# An antibody Fv against a bacterial cytoplasmic protein: its helical face and neighbouring loop

## The target and its site

The target is a cytoplasmic protein from Thermodesulfobacteriota, possibly one domain of it. The binder is an antibody Fv, a paired heavy-chain and light-chain variable domain, and its residues are numbered sequentially along each chain. Every structure and every change in binding described here is the output of a computational model, not a laboratory observation.

Target sequence: MKKNRTAIFAFKGNPICFVHVLLNAIDLHEKKAEVKIILEGEATKLIAELRKSEHSLHVLYEKAKELNLIDAVCRACAMKMGVLEVAETEGFRIADDMKGHAGMAPYLAQGYEIITL

Starting binder: VH: EVQLQESGPSLVKPSQTLSLTCSVTGDSVTSGLRSWIRKFPGNKLEYMGYISSDLKTGYHPSLKSRISITRDTSKNQHYLQLSSVTTEDTATYYCANLGRGYWGEGTLVTVSA VL: DIVLTQSPATLSVTPGDSVSLSCRASQSVDSDLHWYQQKSHESPRLLIKYASLRMSGIPSRFSGSGSGTDFTLSINSVETEDFGMYFCQQPEEVLTTFGGGTKLEIK

Folding the sequences together gives this model.
């Protein structure tokens, strides 16, 4: 079996969609696959929402952060959504390699398969 | 693996400027807020301040006239300067990315004549 | 400016005792309160985030509770490796603050 490397680009700000990003990333990680989550578009807003301890996804989100599964947050998207400062306070890498956005190319160059959710 | 390492003089004379370097490996210095924290004799912690990915700074009010935090992305380092030090600035100094829980090993700086 | 007040300043116990450490905030921080442990000559270690979320690898004898202004870190059946300093931190403001600390020491 070839080792799987997956980069999950999350674009949608809907928590129902994002719970599957978190669950799959954690599951892949527990099965010893390499997995990274990249937050783009409206999904960047979730940083501000899921940090709140009363949110139903809070515990799952904090687990993904503790496991270092969230690899980058798109600068331009986080700025547009008003969450850049929150993303920095949370310690995330802010990616802007594609004209201010987080590009897929660096992940492809490292052998990651790209999945968008 | 992410590693943060403080470096600089361990002894500084009163009225001088304390200058420390945080070297970051395994992570970008532009990830998160890059912070400085110090622990005094007597085990009290003080958050000194930060520099953000876009070079904004924020400083503890008691230090704002004497503190400067800067960054050099090409060296993947950030820096603390604290001017006009007194013996009350004797402490162990840490650099950190608090949001990810990354701390340096700490460096003891003694301010003494 | 949010002030965090920890009590007691020192807590002397025998291994096997159960203890509670208090952190009180000068204004409500909801559940935005973290607990750290720092042993001699080590960097601080994050134990609990958001008042009650225990970090991976932290023994189950550690637990946190509280919301608003009053927070408690509980250690059931203290072990010898638990002695050291304990700090609370409020991460809600960008200029974060730490409590004054509680020293847990052997009786």
């Amino acid at each position: 079996m070839k080792k799987n490397r997956t980069a999950i680009f999350a674009f949608k700000g809907n928590p129902i969609c994002f719970v599957h990003v978190l669950l799959n990333a954690i599951d892949l990680h527990e099965k010893k696959a390499e997995v990274k989550i990249i937050l783009e578009g409206e999904a960047t807003k979730l940083i501000a929402e899921l940090r709140k301890s009363e949110h139903s996804l809070h515990v799952l989100y904090e687990k993904a952060k503790e496991l270092n599964l969230i690899d980058a947050v798109c600068r331009a998207c986080a700025m547009k959504m008003g969450v850049l400062e929150v993303a920095e306070t949370e310690g995330f890498r802010i990616a802007d390699d594609m004209k201010g956005h987080a590009g897929m190319a660096p992940y492809l160059a490292q052998g990651y398969e790209i999945i968008t959710l | 693996e992410v590693q943060l390492q403080e470096s600089g003089p361990s002894l500084v004379k009163p009225s001088q400027t304390l200058s420390l370097t945080c070297s970051v490996t395994g992570d970008s210095v532009t990830s998160g807020l890059r912070s400085w924290i110090r622990k005094f004799p007597g085990n009290k912690l003080e958050y000194m301040g930060y520099i953000s990915s876009d070079l904004k700074t924020g400083y503890h009010p008691s230090l704002k006239s004497r503190i400067s935090i800067t960054r050099d992305t090409s060296k993947n380092q950030h820096y603390l300067q604290l001017s006009s030090v007194t013996t009350e600035d004797t402490a162990t100094y840490y650099c950190a990315n608090l949001g990810r829980g990354y701390w340096g090993e700490g460096t003891l700086v003694t301010v003494s004549a | 400016d949010i002030v965090l007040t920890q009590s007691p300043a020192t807590l002397s116990v025998t291994p096997g005792d159960s203890v509670s450490l208090s952190c009180r905030a000068s204004q409500s921080v909801d559940s935005d309160l973290h607990w750290y442990q720092q042993k001699s000559h080590e960097s601080p270690r994050l134990l609990i985030k958001y008042a009650s979320l225990r970090m991976s690898g932290i023994p189950s004898r550690f637990s946190g509770s509280g919301s608003g202004t009053d927070f408690t870190l509980s250690i059931n059946s203290v072990e010898t490796e638990d002695f050291g300093m304990y700090f609370c931190q409020q991460p809600e403001e960008v200029l974060t603050t730490f409590g004054g600390g509680t020293k847990l020491e052997i009786k």

The site combines helical residues, many of them charged (R51, E62, K65, E66, R75, E85, E88, E90), with a loop running from G91 through F92, R93 and I94 to D96. In the starting model, the heavy chain covers that loop and the nearby helix end: G32 and L33 pair with target F92 and E88 backbone to backbone, while R100 and Y102 hydrogen-bond to target N68. The light chain covers the acidic helix around target E62 and E66, and its D32 forms a salt bridge with target R51.

## Heavy-chain R100 and light-chain L53

The first mutation is heavy-chain R100S. R100, in the third heavy-chain loop, hydrogen-bonds to target N68 and packs against target G91. Our model suggests that R100S hinders recognition of the target, so the working design stays as it was. S100 only grazes target E90 and G91. The likely reason is size: serine is too short to replace arginine's reach.

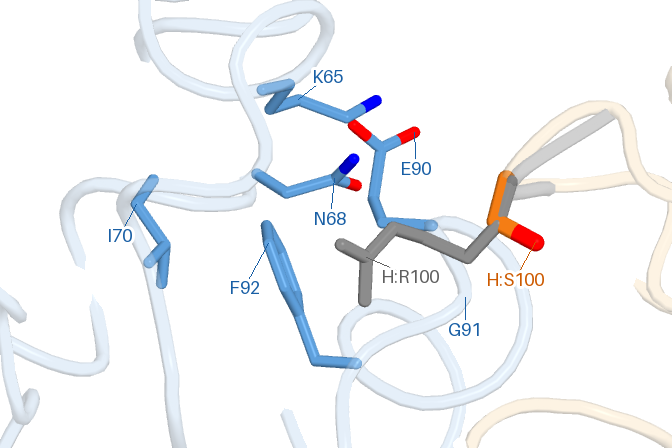
Close-up of heavy-chain R100S near target N68, E90 and G91, with the old side chain in gray, the new one in orange and the target's residues in blue. Here and below, any dashes link polar atoms that lie close in one sampled model; the text follows the consensus of the predictions, so the two can differ.

The next mutant carries light-chain L53K. L53, in the second light-chain loop, packs on target E62. If L53K is engineered into this binder, the model expects the target to find it a looser partner, and L53 is kept. Yet K53 still packs on E62 and adds a salt bridge with target E66. The contacts do not explain the loss.

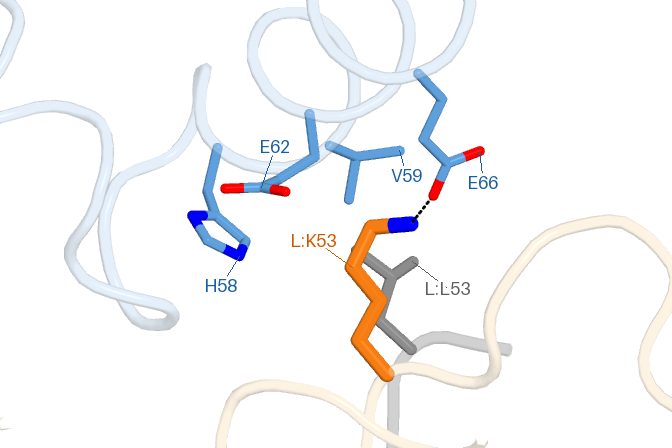
Close-up of light-chain L53K beside target H58, E62 and E66.

## The heavy-chain centre: L33 and G99

The next mutant joins heavy-chain L33Y + G99D. L33 pairs with the backbone of target E88 and packs on E88 and T89; G99 sits close to target T89, E90 and G91 with only light contact. Following L33Y + G99D, this binder is predicted to bind the target far less tightly, and neither mutation is kept. The model finds no reliable placement for the mutant, so it offers no new contacts to read. Crowding is a plausible cause, since both side chains grow where the chains meet closely.

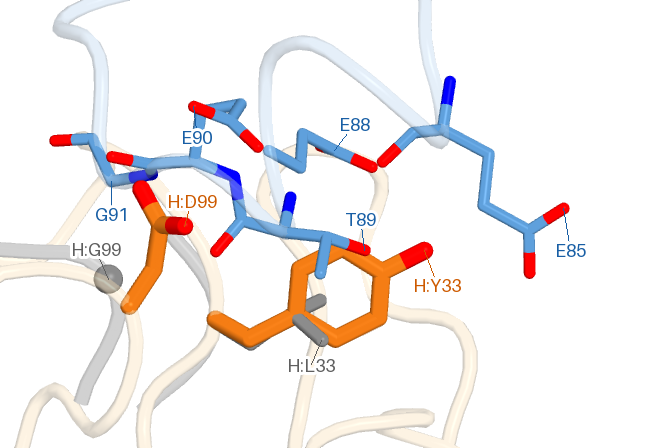
Close-up of heavy-chain L33Y + G99D, laid onto the earlier design's pose, near target E88, T89 and E90.

Heavy-chain G99N + light-chain Y50L comes next. G99 is the same lightly touching glycine, and Y50 packs on target H58 and E62. Checked in silico, G99N + Y50L looks like a severe binder downgrade, and the working design is unchanged. Again the predicted placement is unreliable. Added bulk at G99 may contribute, but the pair cannot be separated.

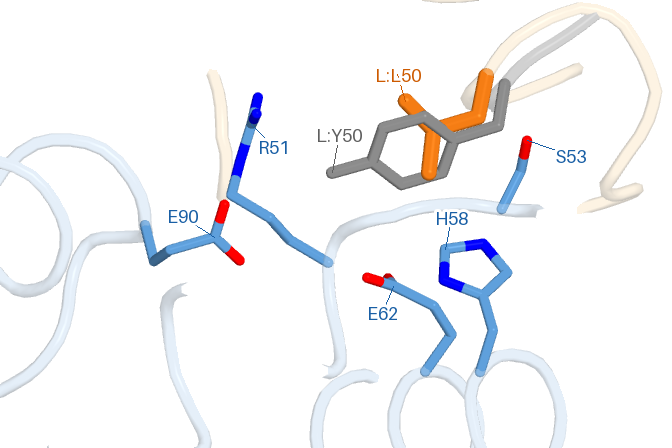
Close-up of light-chain Y50L, laid onto the earlier design's pose, near target H58, E62 and E90.

G99N returns with three light-chain mutations, K49E + P91D + V94Y. K49 forms a salt bridge with target E62, P91 lies near target R51, and V94 packs on target E85. A note re this four-part mutant: it is predicted to weaken affinity for the target greatly, and it is set aside. No dependable pose emerges. One likely problem is charge, as K49E places an acid where a lysine had paired with an acid.

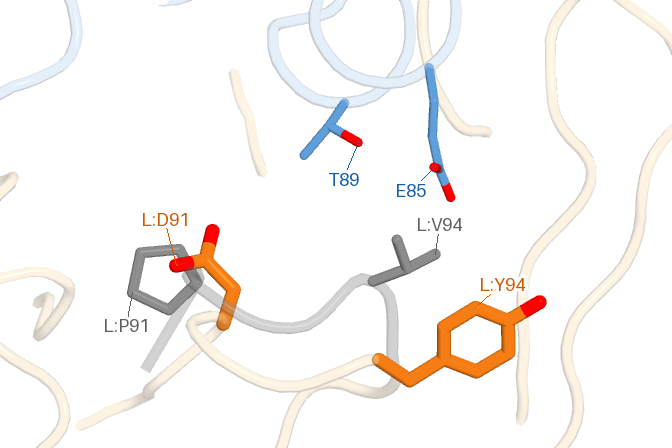
Close-up of light-chain V94Y + P91D, laid onto the earlier design's pose, near target E85 and T89.

Heavy-chain L33I + G99R changes the central pair again. L33 still holds target E88 and T89, and G99 still lies against T89, E90 and G91. Our model suggests that L33I + G99R strongly hinders recognition of the target, and both original residues stay. The placement is once more uncertain. Isoleucine is close to leucine in size, so the bulk of R99 is the likelier difficulty, though this mutant does not isolate it.

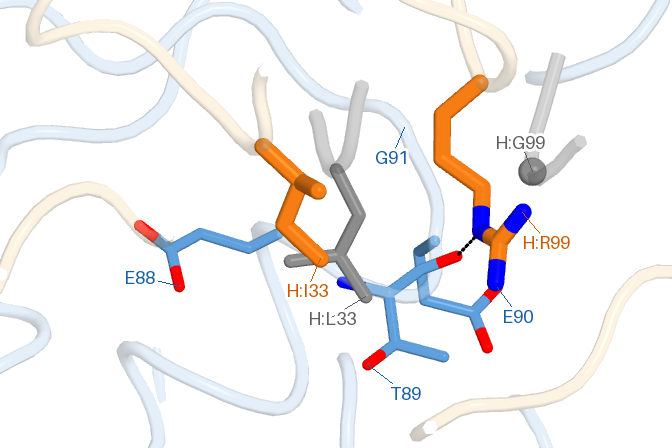
Close-up of heavy-chain G99R + L33I near target E88, T89, E90 and G91.

## The loop edge and the light-chain surface

Heavy-chain T30R is a single mutation in the first heavy-chain loop, where T30 makes no steady contact with the target. If T30R is engineered into this binder, the model expects the target to find it a tighter partner, and R30 joins the working design. R30 forms a salt bridge with target D96. Opposite charges meeting at a previously unused position are the likely reason.

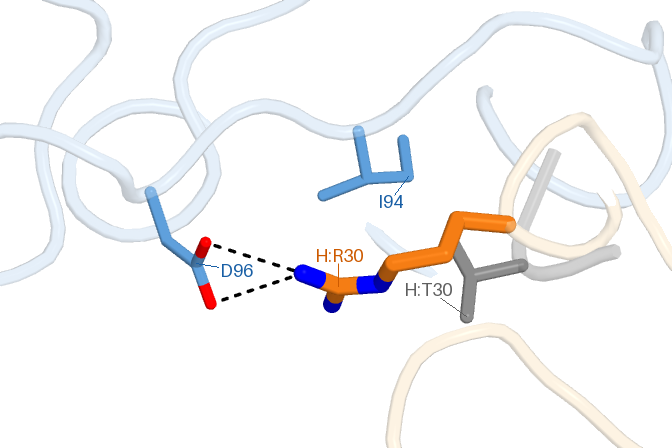
Close-up of heavy-chain T30R near target I94 and D96.

Four light-chain mutations follow together: Y50R + M55R + P91R + V94I. In the working design, Y50 packs on target H58 and E62 and hydrogen-bonds to E90; M55 grazes E66, P91 grazes R51, and V94 packs on E85. Following this set, the binder is predicted to bind the target more tightly, and all four are carried forward. R91 now hydrogen-bonds to the backbone of target T89, and I94 packs on both E85 and T89. R50, however, leaves its old partners and lies against target R51, a like charge. The gains at R91 and I94 may outweigh that, but no single mutation can be credited.

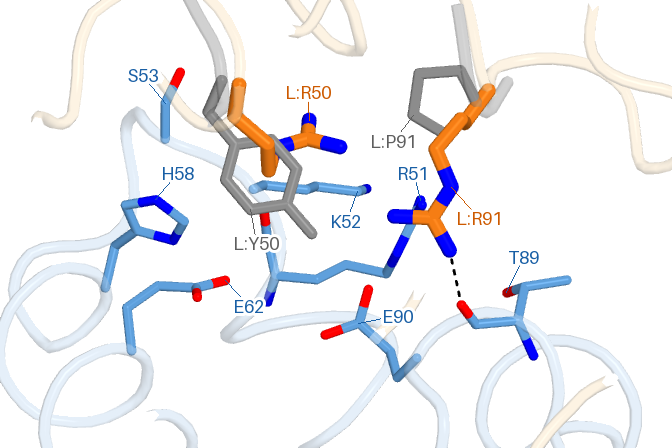
Close-up of light-chain Y50R + P91R near target R51, H58, E62, T89 and E90.

## The first heavy-chain loop under charge

The next mutant combines heavy-chain S31G + G32R + L33E with light-chain K49L. S31 packs on target R93, G32 pairs with the F92 backbone, L33 holds E88 and T89, and K49 forms its salt bridge with E62. Checked in silico, the combination looks like a binder downgrade, and none of it is kept. G31 pairs with the backbone of target I94, and R32 hydrogen-bonds to that of G91. But R32 lies near target R93 and E33 near target E88, so like charges are a probable cost. L49 still packs on E62 but loses the salt bridge.

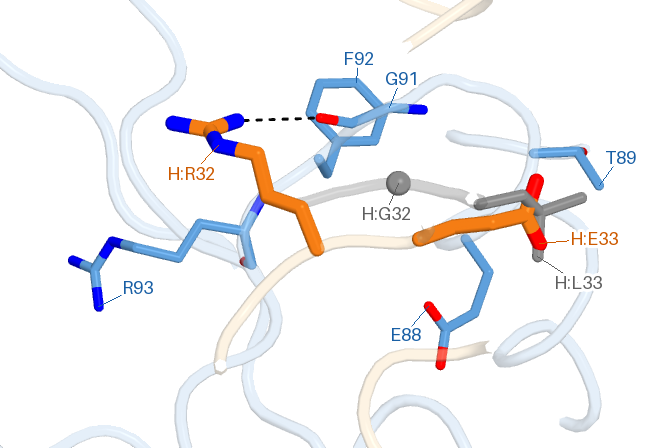
Close-up of heavy-chain G32R + L33E near target E88, T89, G91, F92 and R93.

Heavy-chain R30E + L33K alters two residues of the same loop. R30 holds target D96 by a salt bridge, and L33 holds E88 and T89. A note re R30E + L33K: it is predicted to weaken affinity for the target greatly, so R30 and L33 remain. K33 keeps its hold on E88, gains a salt bridge with target E85 and hydrogen-bonds to T89. E30 makes no steady contact, and the lost charge pairing with D96 is a likely part of the damage.

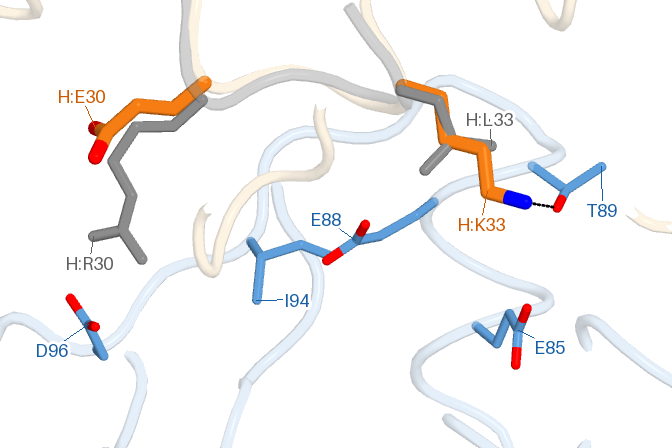
Close-up of heavy-chain L33K + R30E near target E85, E88, T89 and D96.

## The second loops and the N68 contacts

The next mutant joins heavy-chain S52R + D54M and light-chain R55H + S56T. S52 grazes target E88, D54 forms a salt bridge with target R75, R55 grazes E66, and S56 hydrogen-bonds to E66 through its backbone. Our model suggests that this combination hinders recognition of the target, and the working design stands. R52 gains a salt bridge with E88, while H55 and T56 both hydrogen-bond to E66. M54 still packs on R75 but cannot pair with its charge, which may offset those gains.

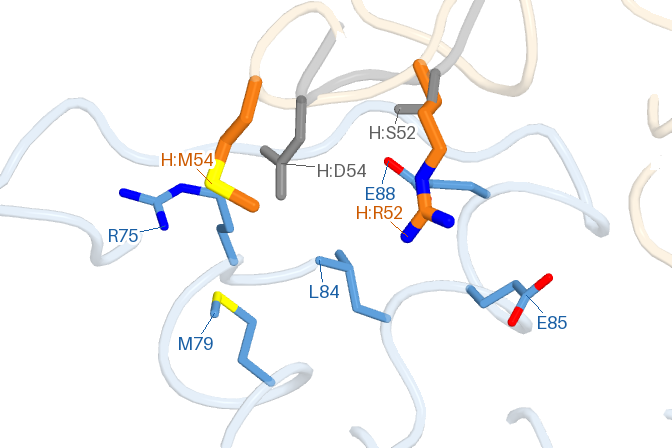
Close-up of heavy-chain D54M + S52R near target R75, E85 and E88.

Heavy-chain R100F + Y102R comes with light-chain L53V + I94L. R100 and Y102 both hydrogen-bond to target N68, L53 packs on E62, and I94 packs on E85 and T89. If these four are engineered into this binder, the model expects the target to find it a far looser partner, and all are dropped. F100 keeps only its packing on G91, and R102 has no steady contact. Losing both polar links to N68 is a reasonable explanation, though the light-chain mutations may share the blame.

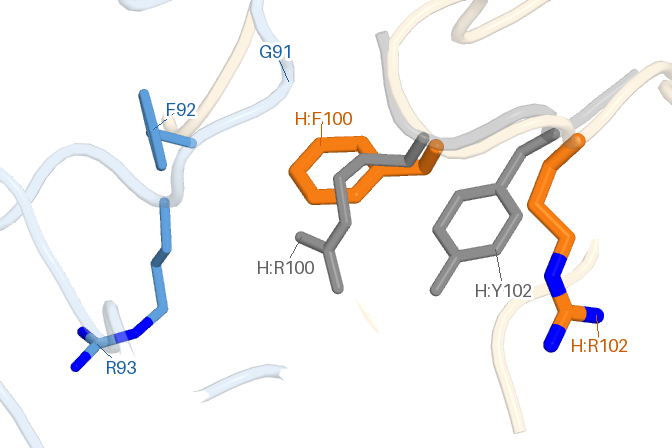
Close-up of heavy-chain R100F + Y102R near target G91, F92 and R93, with the old binder laid onto the new pose.

Light-chain L53Q stands alone. L53 packs on target E62. Following L53Q, this binder is predicted to bind the target less tightly, and L53 stays. Q53 hydrogen-bonds to target H58 but no longer packs on E62. Replacing a greasy side chain with a polar one probably costs more than the new bond returns.

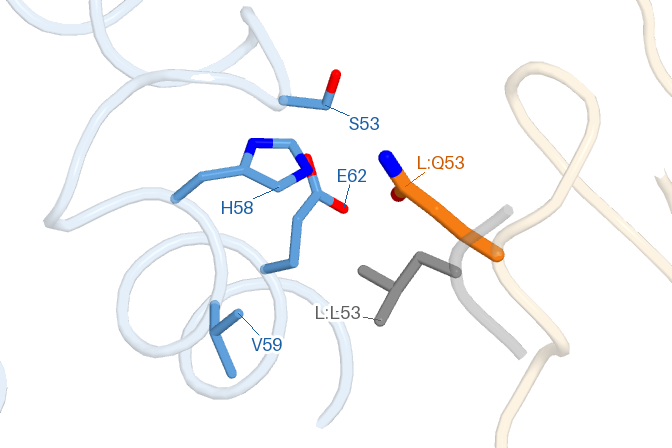
Close-up of light-chain L53Q near target H58, V59 and E62.

## Light-chain position 50 and its neighbours

Heavy-chain G101P + light-chain R50Y is next. G101 has no steady contact with the target, and R50 lies against target R51. Checked in silico, G101P + R50Y looks like a binder upgrade, and both join the working design. Y50 packs on H58 and E62 again and hydrogen-bonds to E90, while P101 still touches nothing steadily. Relief from the like charge of R51 is a likely contribution, but that of P101 remains unknown.

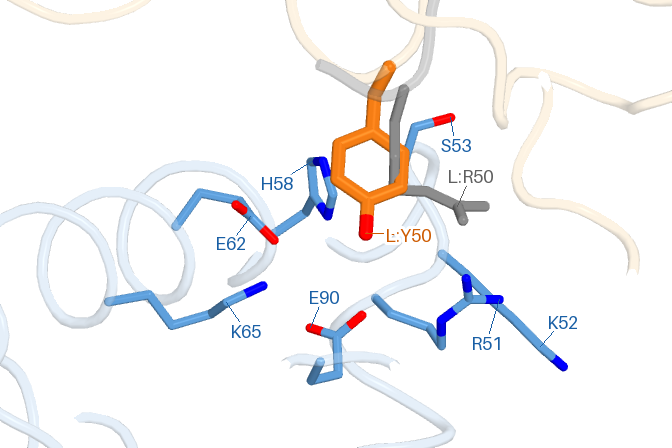
Close-up of light-chain R50Y near target R51, H58, E62 and E90.

Heavy-chain S52P joins light-chain S31R + D32S + Y50F. S52 grazes target E88, S31 hydrogen-bonds to target S53, D32 forms a salt bridge with R51, and Y50 holds H58, E62 and E90. A note re this mutant: it is predicted to weaken affinity for the target, and the working design is kept. R31 adds packing on S53, and F50 still packs on H58 and E62. But F50 loses the bond to E90, and S32 cannot pair with R51's charge. Those polar losses are the likeliest reason.

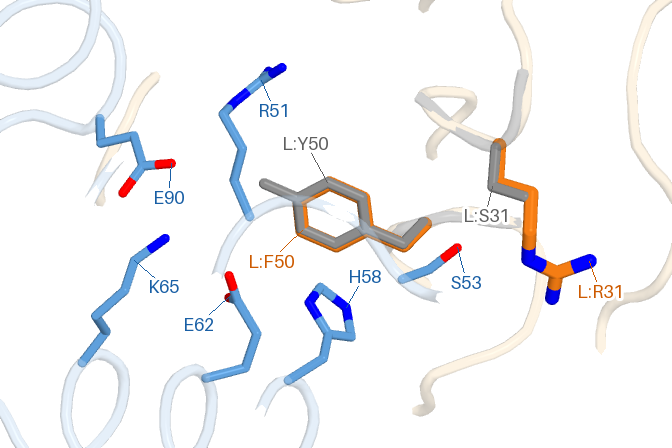
Close-up of light-chain Y50F + S31R near target R51, S53, H58, E62 and E90.

## The best design and what this target wants

The best design differs from the start by heavy-chain T30R + G101P and light-chain M55R + P91R + V94I, and is predicted to bind far better than the start.

Final binder: VH: EVQLQESGPSLVKPSQTLSLTCSVTGDSVRSGLRSWIRKFPGNKLEYMGYISSDLKTGYHPSLKSRISITRDTSKNQHYLQLSSVTTEDTATYYCANLGRPYWGEGTLVTVSA VL: DIVLTQSPATLSVTPGDSVSLSCRASQSVDSDLHWYQQKSHESPRLLIKYASLRRSGIPSRFSGSGSGTDFTLSINSVETEDFGMYFCQQREEILTTFGGGTKLEIK

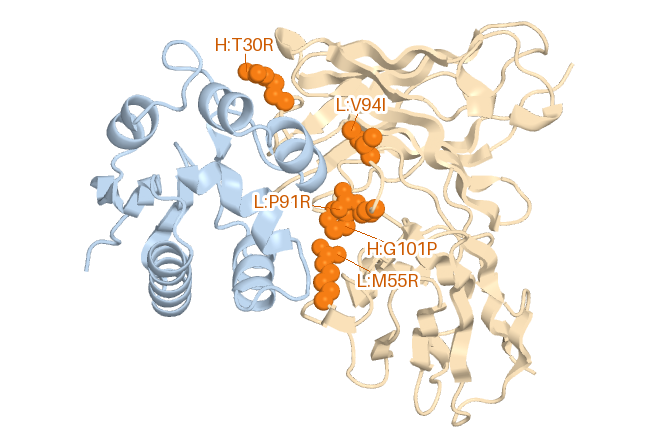
The whole final complex, with the target in pale blue, the binder in pale orange and the side chains that differ from the start as orange spheres.

The predictions favor a heavy chain that meets the target loop with a basic residue at 30, facing D96, and a long polar arginine at 100, reaching N68. L33 is best left alone: tyrosine, isoleucine, glutamate and lysine all appear only in losing mutants, though always with other mutations. G99 likewise seems to need to stay small, with the same doubt.

On the light chain, the predictions favor leucine at 53, since lysine and glutamine each lose on their own. Tyrosine suits 50, where it combines packing on H58 and E62 with a hydrogen bond to E90. Arginine at 91 and isoleucine at 94 are promising but were never tested singly. K49 and D32 offer charges that match E62 and R51, and mutants that remove either do worse, again in combination.

The main thing to avoid is setting a charge beside its like on this heavily charged surface. A new salt bridge is no guarantee either: several losing mutants gain one while giving up contacts that already work.